# Fitting a nanobody to a DUF3795 domain-containing protein

Loops rich in charged side chains and exposed backbone are awkward to bind, because polar groups stripped of water need new partners. Such loops, flanked by helices, form the site considered here on a DUF3795 domain-containing protein from Methanobacteriaceae.

Target sequence: MKMPEKIDNMMFAPCGMNCKLCIKHISKSNPCPGCLIDSPNKTKNALKCKIKKCLETKRVKYCGRCSEFPCKLMKKQDKNYKKRYNYSTLDNAKRITYTGINRIMLEDKLNWECPSCGGIISIQERVCSDCGLNKED

Starting nanobody: QVQLVESGGGLVQPRGSLRLSCAASGFTSEIRAVSWYRQAPGKEREMVSTIGFELGRTNYSDSVKGRFTISRDNAKNTVYLHMNSLKPEDTAVYYCNARLGRSSPWGQGTQVTVSS

In silico complex, binder last:
């Protein structure tokens, strides 16, 4: 999947995940449309997400704007993503307030676009989805 | 930490076959993808093939497509490169690389030589 010229702001998940960089989204078959899109094509994990269910109850769009931030659910998810992928969803969720979503998406395009072919590099695998080239940090 | 050891290299005739192995040890559950790279003398290291662990997606460079196959055996913590229809241009040191969240370790390499 090629990196778009601009990442749609709807791809920013309430928990701080950028769904454009998710391996489930960049799949060739049955791609996840993102956490904020109402669709039957969401992954089982996206459908069962406790954070999204919490936000529906609290009527808050982003965890970074919740009065309870950073809560136990966010800290647990962040610890798992840091350990597995070296990626902080909590830091990203916090950036909504200080950096703004447009800037976050611009930075993510620059950091996660494959320099060889323009494909999307996933946070889970850190290789280009189109050519397989390793992400350099 | 994760250590990677390549094996299966050697001298082979043109149109021959080899199977390279990349055996991983240590905290292998943290590995998210494995790639094979190769470097011929005087040339830059180039990507050969990648397997992603999340969906099992495979990628190949154009120079090896249809001739090489990457696979993994999760029970043995080993990734294979099955090389068929070998050419003299495939002569190189082959390295495996693992993608982890905080690091990207390399193996020591295994030499593949295709006689001319």
């Amino acid at each position: 999947m090629k990196m778009p010229e601009k990442i749609d702001n709807m791809m920013f998940a309430p928990c701080g995940m950028n769904c454009k960089l998710c391996i489930k989204h960049i799949s060739k078959s049955n791609p996840c449309p993102g956490c904020l899109i109402d669709s039957p094509n969401k992954t089982k994990n996206a459908l069962k997400c406790k954070i999204k269910k919490c936000l529906e109850t609290k009527r808050v769009k982003y965890c970074g704007r919740c009065s309870e931030f950073p809560c136990k659910l966010m800290k647990k998810q962040d610890k798992n993503y840091k350990k597995r992928y070296n990626y902080s969803t909590l830091d990203n969720a916090k950036r909504i307030t200080y950096t703004g979503i447009n800037r976050i998406m611009l930075e993510d395009k620059l950091n996660w676009e494959c320099p060889s072919c323009g494909g999307i590099i996933s946070i889970q695998e850190r290789v280009c989805s189109d050519c397989g080239l390793n992400k350099e940090d | 930490q994760v250590q990677l050891v390549e094996s299966g290299g050697g001298l082979v005739q043109p149109r021959g076959s080899l199977r390279l192995s990349c055996a991983a040890s240590g905290f292998t559950s943290e590995i998210r993808a494995v790639s094979w790279y190769r470097q011929a003398p005087g040339k830059e290291r180039e990507m050969v093939s990648t397997i992603g662990f999340e969906l099992g997606r495979t990628n190949y460079s154009d120079s090896v497509k249809g001739r090489f196959t990457i696979s993994r055996d999760n029970a043995k913590n080993t990734v294979y490169l099955h090389m068929n229809s070998l050419k003299p241009e495939d002569t190189a040191v082959y390295y495996c690389n693992a993608r982890l969240g905080r690091s990207s370790p390399w193996g020591q390499g295994t030499q593949v030589t295709v006689s001319s």

None of these binders has been made or assayed; all structures and outcomes are computed. Numbering runs sequentially along each chain, and residues are the nanobody's unless assigned to the target. Each step modifies the running best, and swaps carry forward only where stated.

## 1. Positions 32, 33, 53 and 54

With tyrosine in place of Arg32 and Glu54, serine in place of Ala33 and threonine in place of Phe53, the design scores far below the starting nanobody. Originally, Arg32 lies against target Tyr85, Gln124 and Glu125, Ala33 meets target Val127, and Glu54 pairs with target Lys24. The backbones of residues 53 and 54 hydrogen-bond to target Glu125. The variant cannot be placed reliably, and no single swap can be blamed.

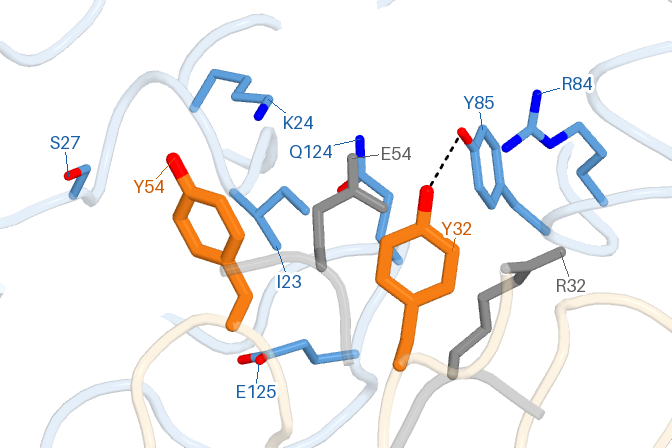
Tyrosine in place of Arg32 and Glu54 near target Lys24, Tyr85 and Glu125, with old side chains gray, new ones orange and target residues blue. The close-ups each come from a single predicted structure, whose polar contacts are dashed; only those that persist from model to model count as bonds in the text.

## 2. Positions 57 and 59

Lysine in place of both Arg57 and Asn59 greatly improves the modelled interface, and these CDR2 swaps carry forward. Arg57 hydrogen-bonds to the target backbone at Ile26 and Ser129, whereas Lys57 only grazes target Ser27. At position 59, the hydrogen bond moves from the backbone of target Asp130 to that of Ser129, and the lysine lies along target Asp130, Cys131 and Gly132. Positive charge near that aspartate may help, although neither swap is isolated.

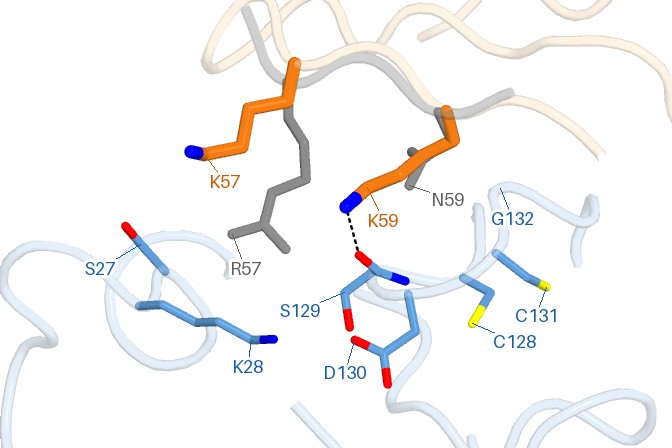
Lysine in place of Arg57 and Asn59, near target Ser27, Ser129 and Asp130.

## 3. Position 35

With asparagine in place of Ser35, the nanobody is predicted to bind far more weakly. The serine hydrogen-bonds to target Asn134. A larger amide may fit poorly here, but the variant's placement is too uncertain to tell.

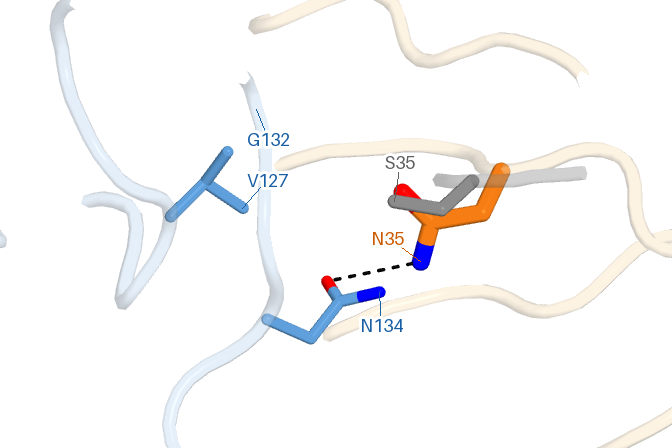
Asparagine in place of Ser35, near target Gly132 and Asn134.

## 4. Positions 33, 55, 99 and 102

This step puts glycine in place of Ala33, valine in place of Leu55, isoleucine in place of Arg99 and threonine in place of Arg102, and the modelled interface deteriorates sharply. The original residues touch target Val127, Ile23, Asn134 and Asn86, respectively. No dependable complex emerges. One possible cause is that isoleucine's side chain cannot supply hydrogen bonds like those from Arg99 to the target backbone at Arg126 and Lys135.

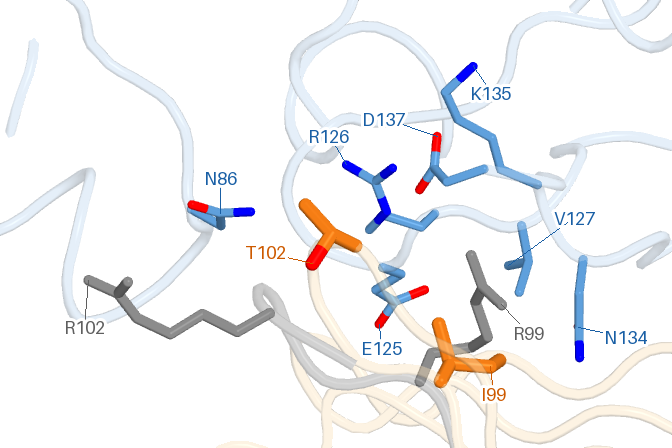
Isoleucine in place of Arg99 and threonine in place of Arg102, near target Asn86, Arg126 and Lys135.

## 5. Positions 33, 57, 59 and 101

Serine in place of Ala33, arginine in place of Lys57 and Gly101, and asparagine in place of Lys59 together score far below the running best. This undoes step 2 while enlarging small residues that meet target Val127 and Asn86. Reversal or crowding could be responsible, but the new contacts are unresolved.

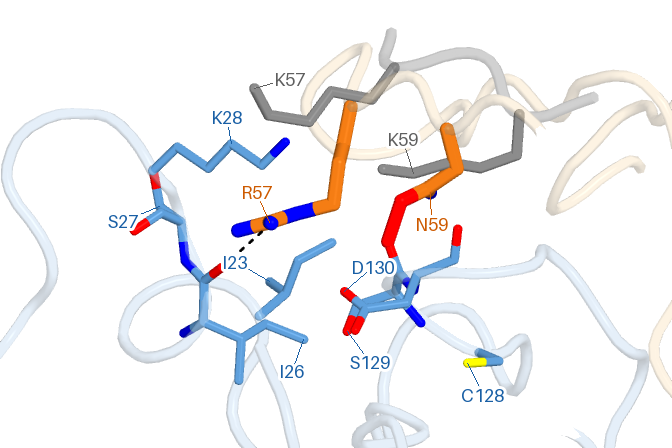
Arginine in place of Lys57 and asparagine in place of Lys59, near target Ser27, Ser129 and Asp130.

## 6. Position 101

Serine in place of Gly101 gives a design predicted to bind better, and the swap is kept. Glycine's backbone hydrogen bond to target Asn86 gives way to one with target Arg126, and serine rests against target Tyr85. Elsewhere, Leu55 gains a backbone bond to target Glu125, while Ser35 and Arg99 lose bonds to target Asn134 and Arg126, respectively. A small side chain may settle CDR3 against the aromatic ring.

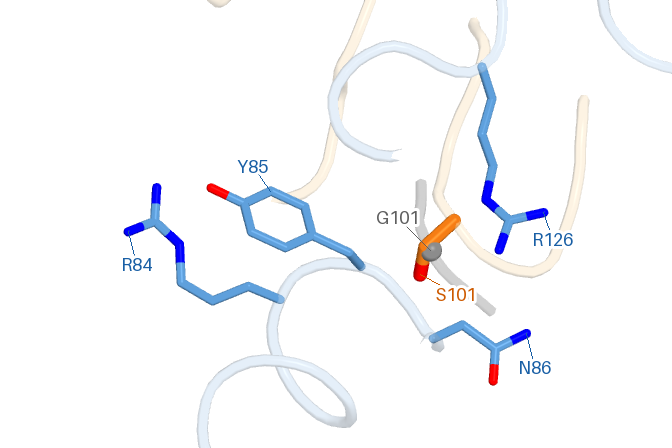
Serine in place of Gly101, near target Tyr85, Asn86 and Arg126.

## 7. Position 32

With aspartate in place of Arg32, predicted binding is far worse. Arginine hydrogen-bonds to the backbone of target Arg84, despite their like charges, and contacts target Glu125. The variant has no trustworthy placement, but repulsion between aspartate and that glutamate is plausible.

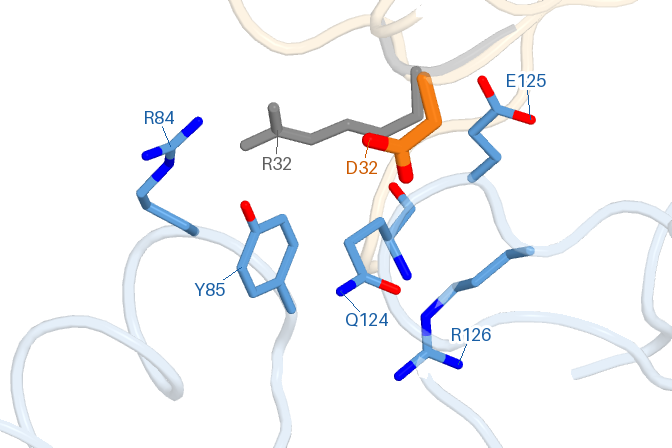
Aspartate in place of Arg32, laid onto the earlier pose near target Arg84 and Glu125.

## 8. Position 32

Leucine in place of Arg32 scores level with the running best, so arginine stays. Leucine gives up the hydrogen bond to target Arg84 but avoids its like charge, and nestles against target Tyr85, Gln124, Glu125 and Arg126. Positive charge thus seems dispensable here when packing compensates.

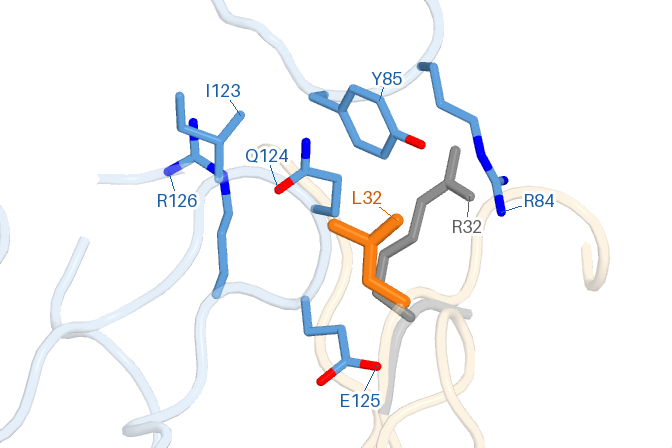
Leucine in place of Arg32, near target Tyr85, Gln124 and Glu125.

## 9. Position 55

Glycine in place of Leu55 makes the modelled interface deteriorate severely. The backbone bond to target Glu125 survives, but packing against target Ile23, Lys24 and Ser27 disappears. Lost nonpolar contact, perhaps with added flexibility, apparently outweighs a new salt bridge from Glu54 to target Arg84.

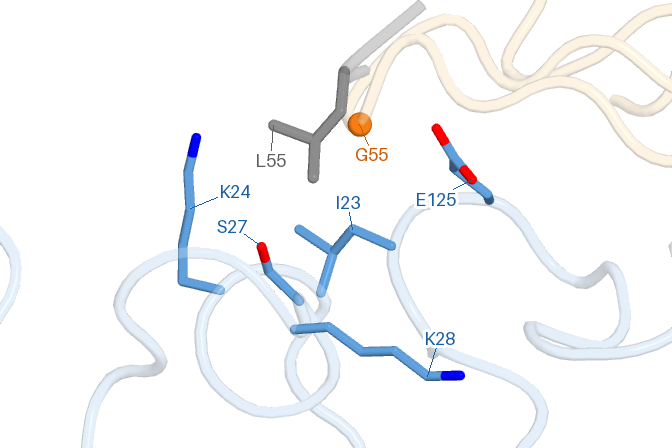
Glycine in place of Leu55, near target Ile23, Lys24 and Ser27.

## 10. Position 50

With serine in place of Thr50, the design is predicted to bind much more weakly. Threonine sits against target Val127 and Gly132 and hydrogen-bonds to the latter's backbone; serine merely brushes that glycine. The missing methyl group probably both fills space and orients the hydroxyl.

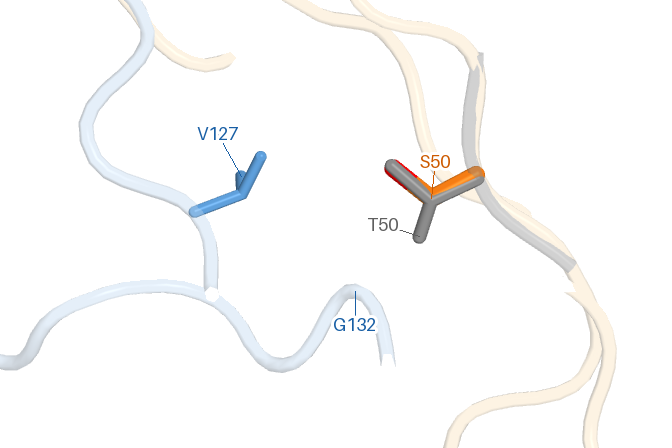
Serine in place of Thr50, near target Val127 and Gly132.

## 11. Position 103

Alanine in place of Ser103 leaves predicted binding essentially unchanged. Both residues scarcely reach target Asp137, suggesting that the hydroxyl contributes little.

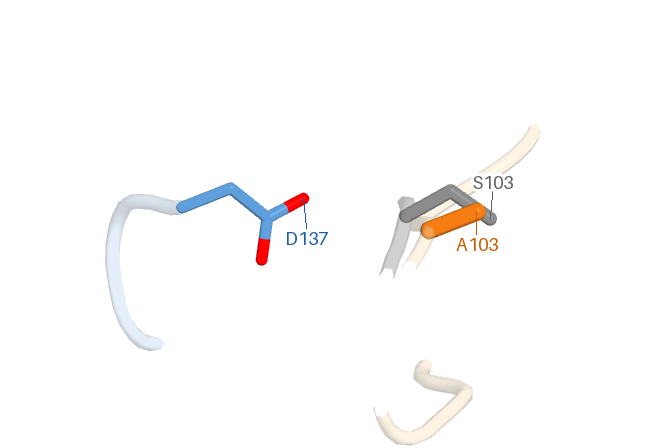
Alanine in place of Ser103, near target Asp137.

## 12. Position 103

Glutamate in place of Ser103 scores about the same as the running best. Contact with target Asp137 remains marginal, which may explain why even a like charge is tolerated.

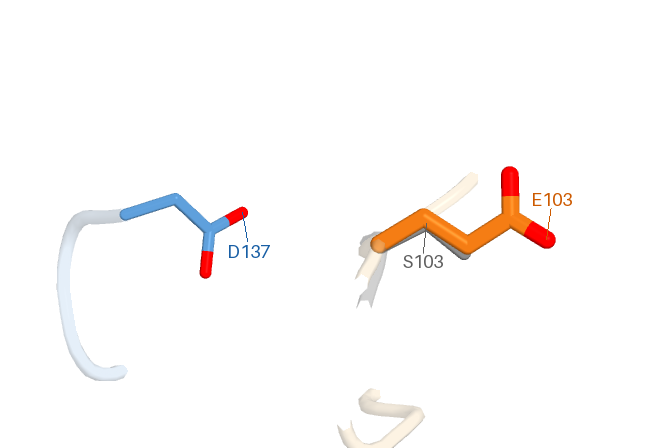
Glutamate in place of Ser103, near target Asp137.

## 13. Position 99

Tyrosine in place of Arg99 yields a nanobody predicted to bind far worse. Arginine forms a salt bridge with target Asp137, bonds to the backbone of target Lys135 and lies against target Arg126 and Asn134. A rigid, neutral ring probably cannot do all this, though its contacts cannot be modelled with confidence.

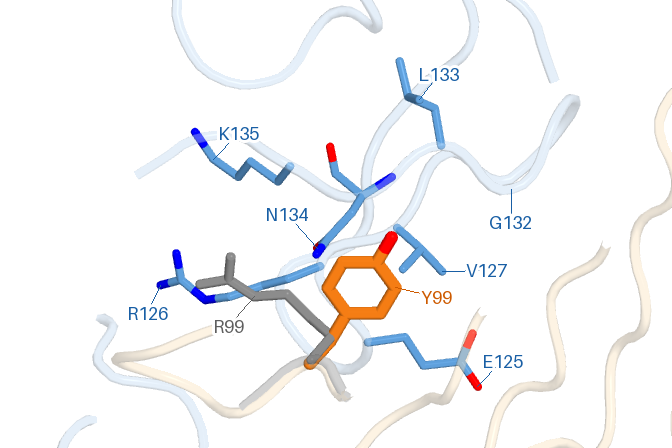
Tyrosine in place of Arg99, laid onto the earlier pose near target Arg126, Asn134 and Lys135.

## 14. Positions 35 and 55

Methionine in place of Ser35 and threonine in place of Leu55 score far below the running best. Methionine reaches target Asn134, but Tyr37 loses its bond to that residue's backbone. Threonine adds a hydrogen bond to target Glu125 and still touches target Ile23, yet leaves target Lys24 and Ser27. Crowding at 35, reduced packing at 55 or both may account for the drop.

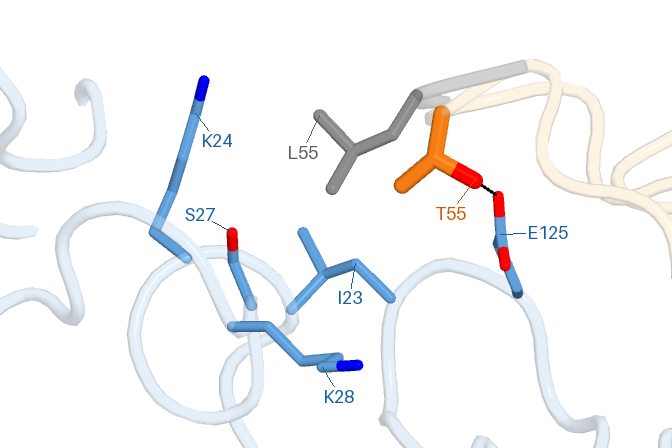
Threonine in place of Leu55, near target Ile23, Lys24 and Glu125.

## 15. Positions 35 and 52

With threonine in place of Ser35 and arginine in place of Gly52, the modelled interface deteriorates greatly. The original residues only skim target Gly132 and Glu125, respectively, and the variant finds no reliable position. These contacts do not explain the loss, although room for larger side chains may be lacking.

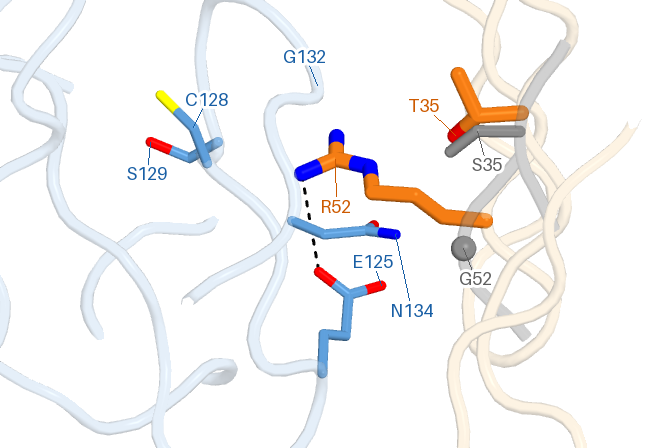
Threonine in place of Ser35 and arginine in place of Gly52, near target Glu125, Gly132 and Asn134.

## 16. Positions 30, 97, 100 and 101

Aspartate in place of Glu30, arginine in place of Asn97, phenylalanine in place of Leu100 and alanine in place of Ser101 give a design predicted to bind more tightly. All are kept. Position 97 trades a hydrogen bond to target Asn134 for packing there and a salt bridge with target Glu136, while Ser35 regains its bond to target Asn134. Ala101 retains serine's contacts and adds target Asn86. Residue 30 still lacks a steady partner, and residue 100 still only grazes target Arg126. The salt bridge is a plausible contributor, but the swaps cannot be credited separately.

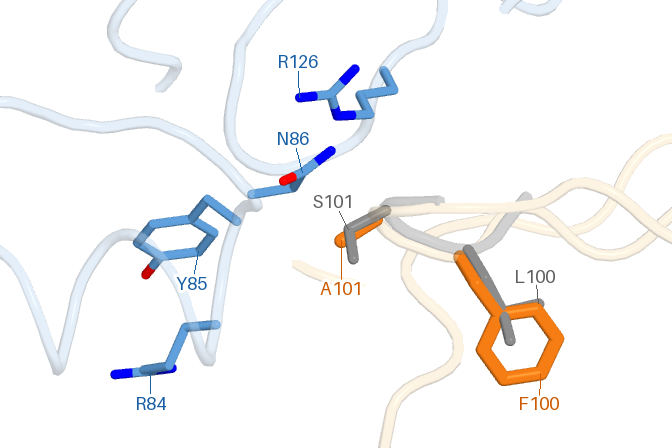
Phenylalanine in place of Leu100 and alanine in place of Ser101, near target Tyr85, Asn86 and Arg126.

## What the target wants

The best design overall combines steps 2, 6 and 16. It is predicted to bind far better than the starting nanobody, through a confidently modelled interface.

Final nanobody: QVQLVESGGGLVQPRGSLRLSCAASGFTSDIRAVSWYRQAPGKEREMVSTIGFELGKTKYSDSVKGRFTISRDNAKNTVYLHMNSLKPEDTAVYYCRARFARSSPWGQGTQVTVSS

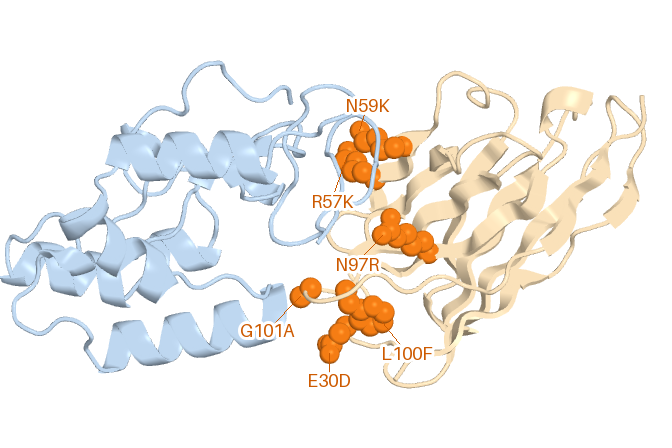
The final complex, with the target pale blue, the nanobody pale orange and side chains that differ from the start as orange spheres.

The predictions favor a binder that follows the target loop from Gln124 to Asp137, hydrogen-bonding to its backbone and placing long, positive side chains near its acids. Arg99 has the most direct support, while Lys59 and Arg97 belong to favorable combinations. Packing appears to need the methyl and hydroxyl of Thr50, the nonpolar bulk of Leu55, and a small side chain at 101, serine or alanine, against target Tyr85.

Position 32 accepts arginine or leucine, and position 103 tolerates alanine or glutamate. The predictions argue against aspartate at 32, trimming residues 50 or 55, and tyrosine at 99. Enlarging Ser35 is also best avoided, since every design that does so scores far lower, although only asparagine is tried alone.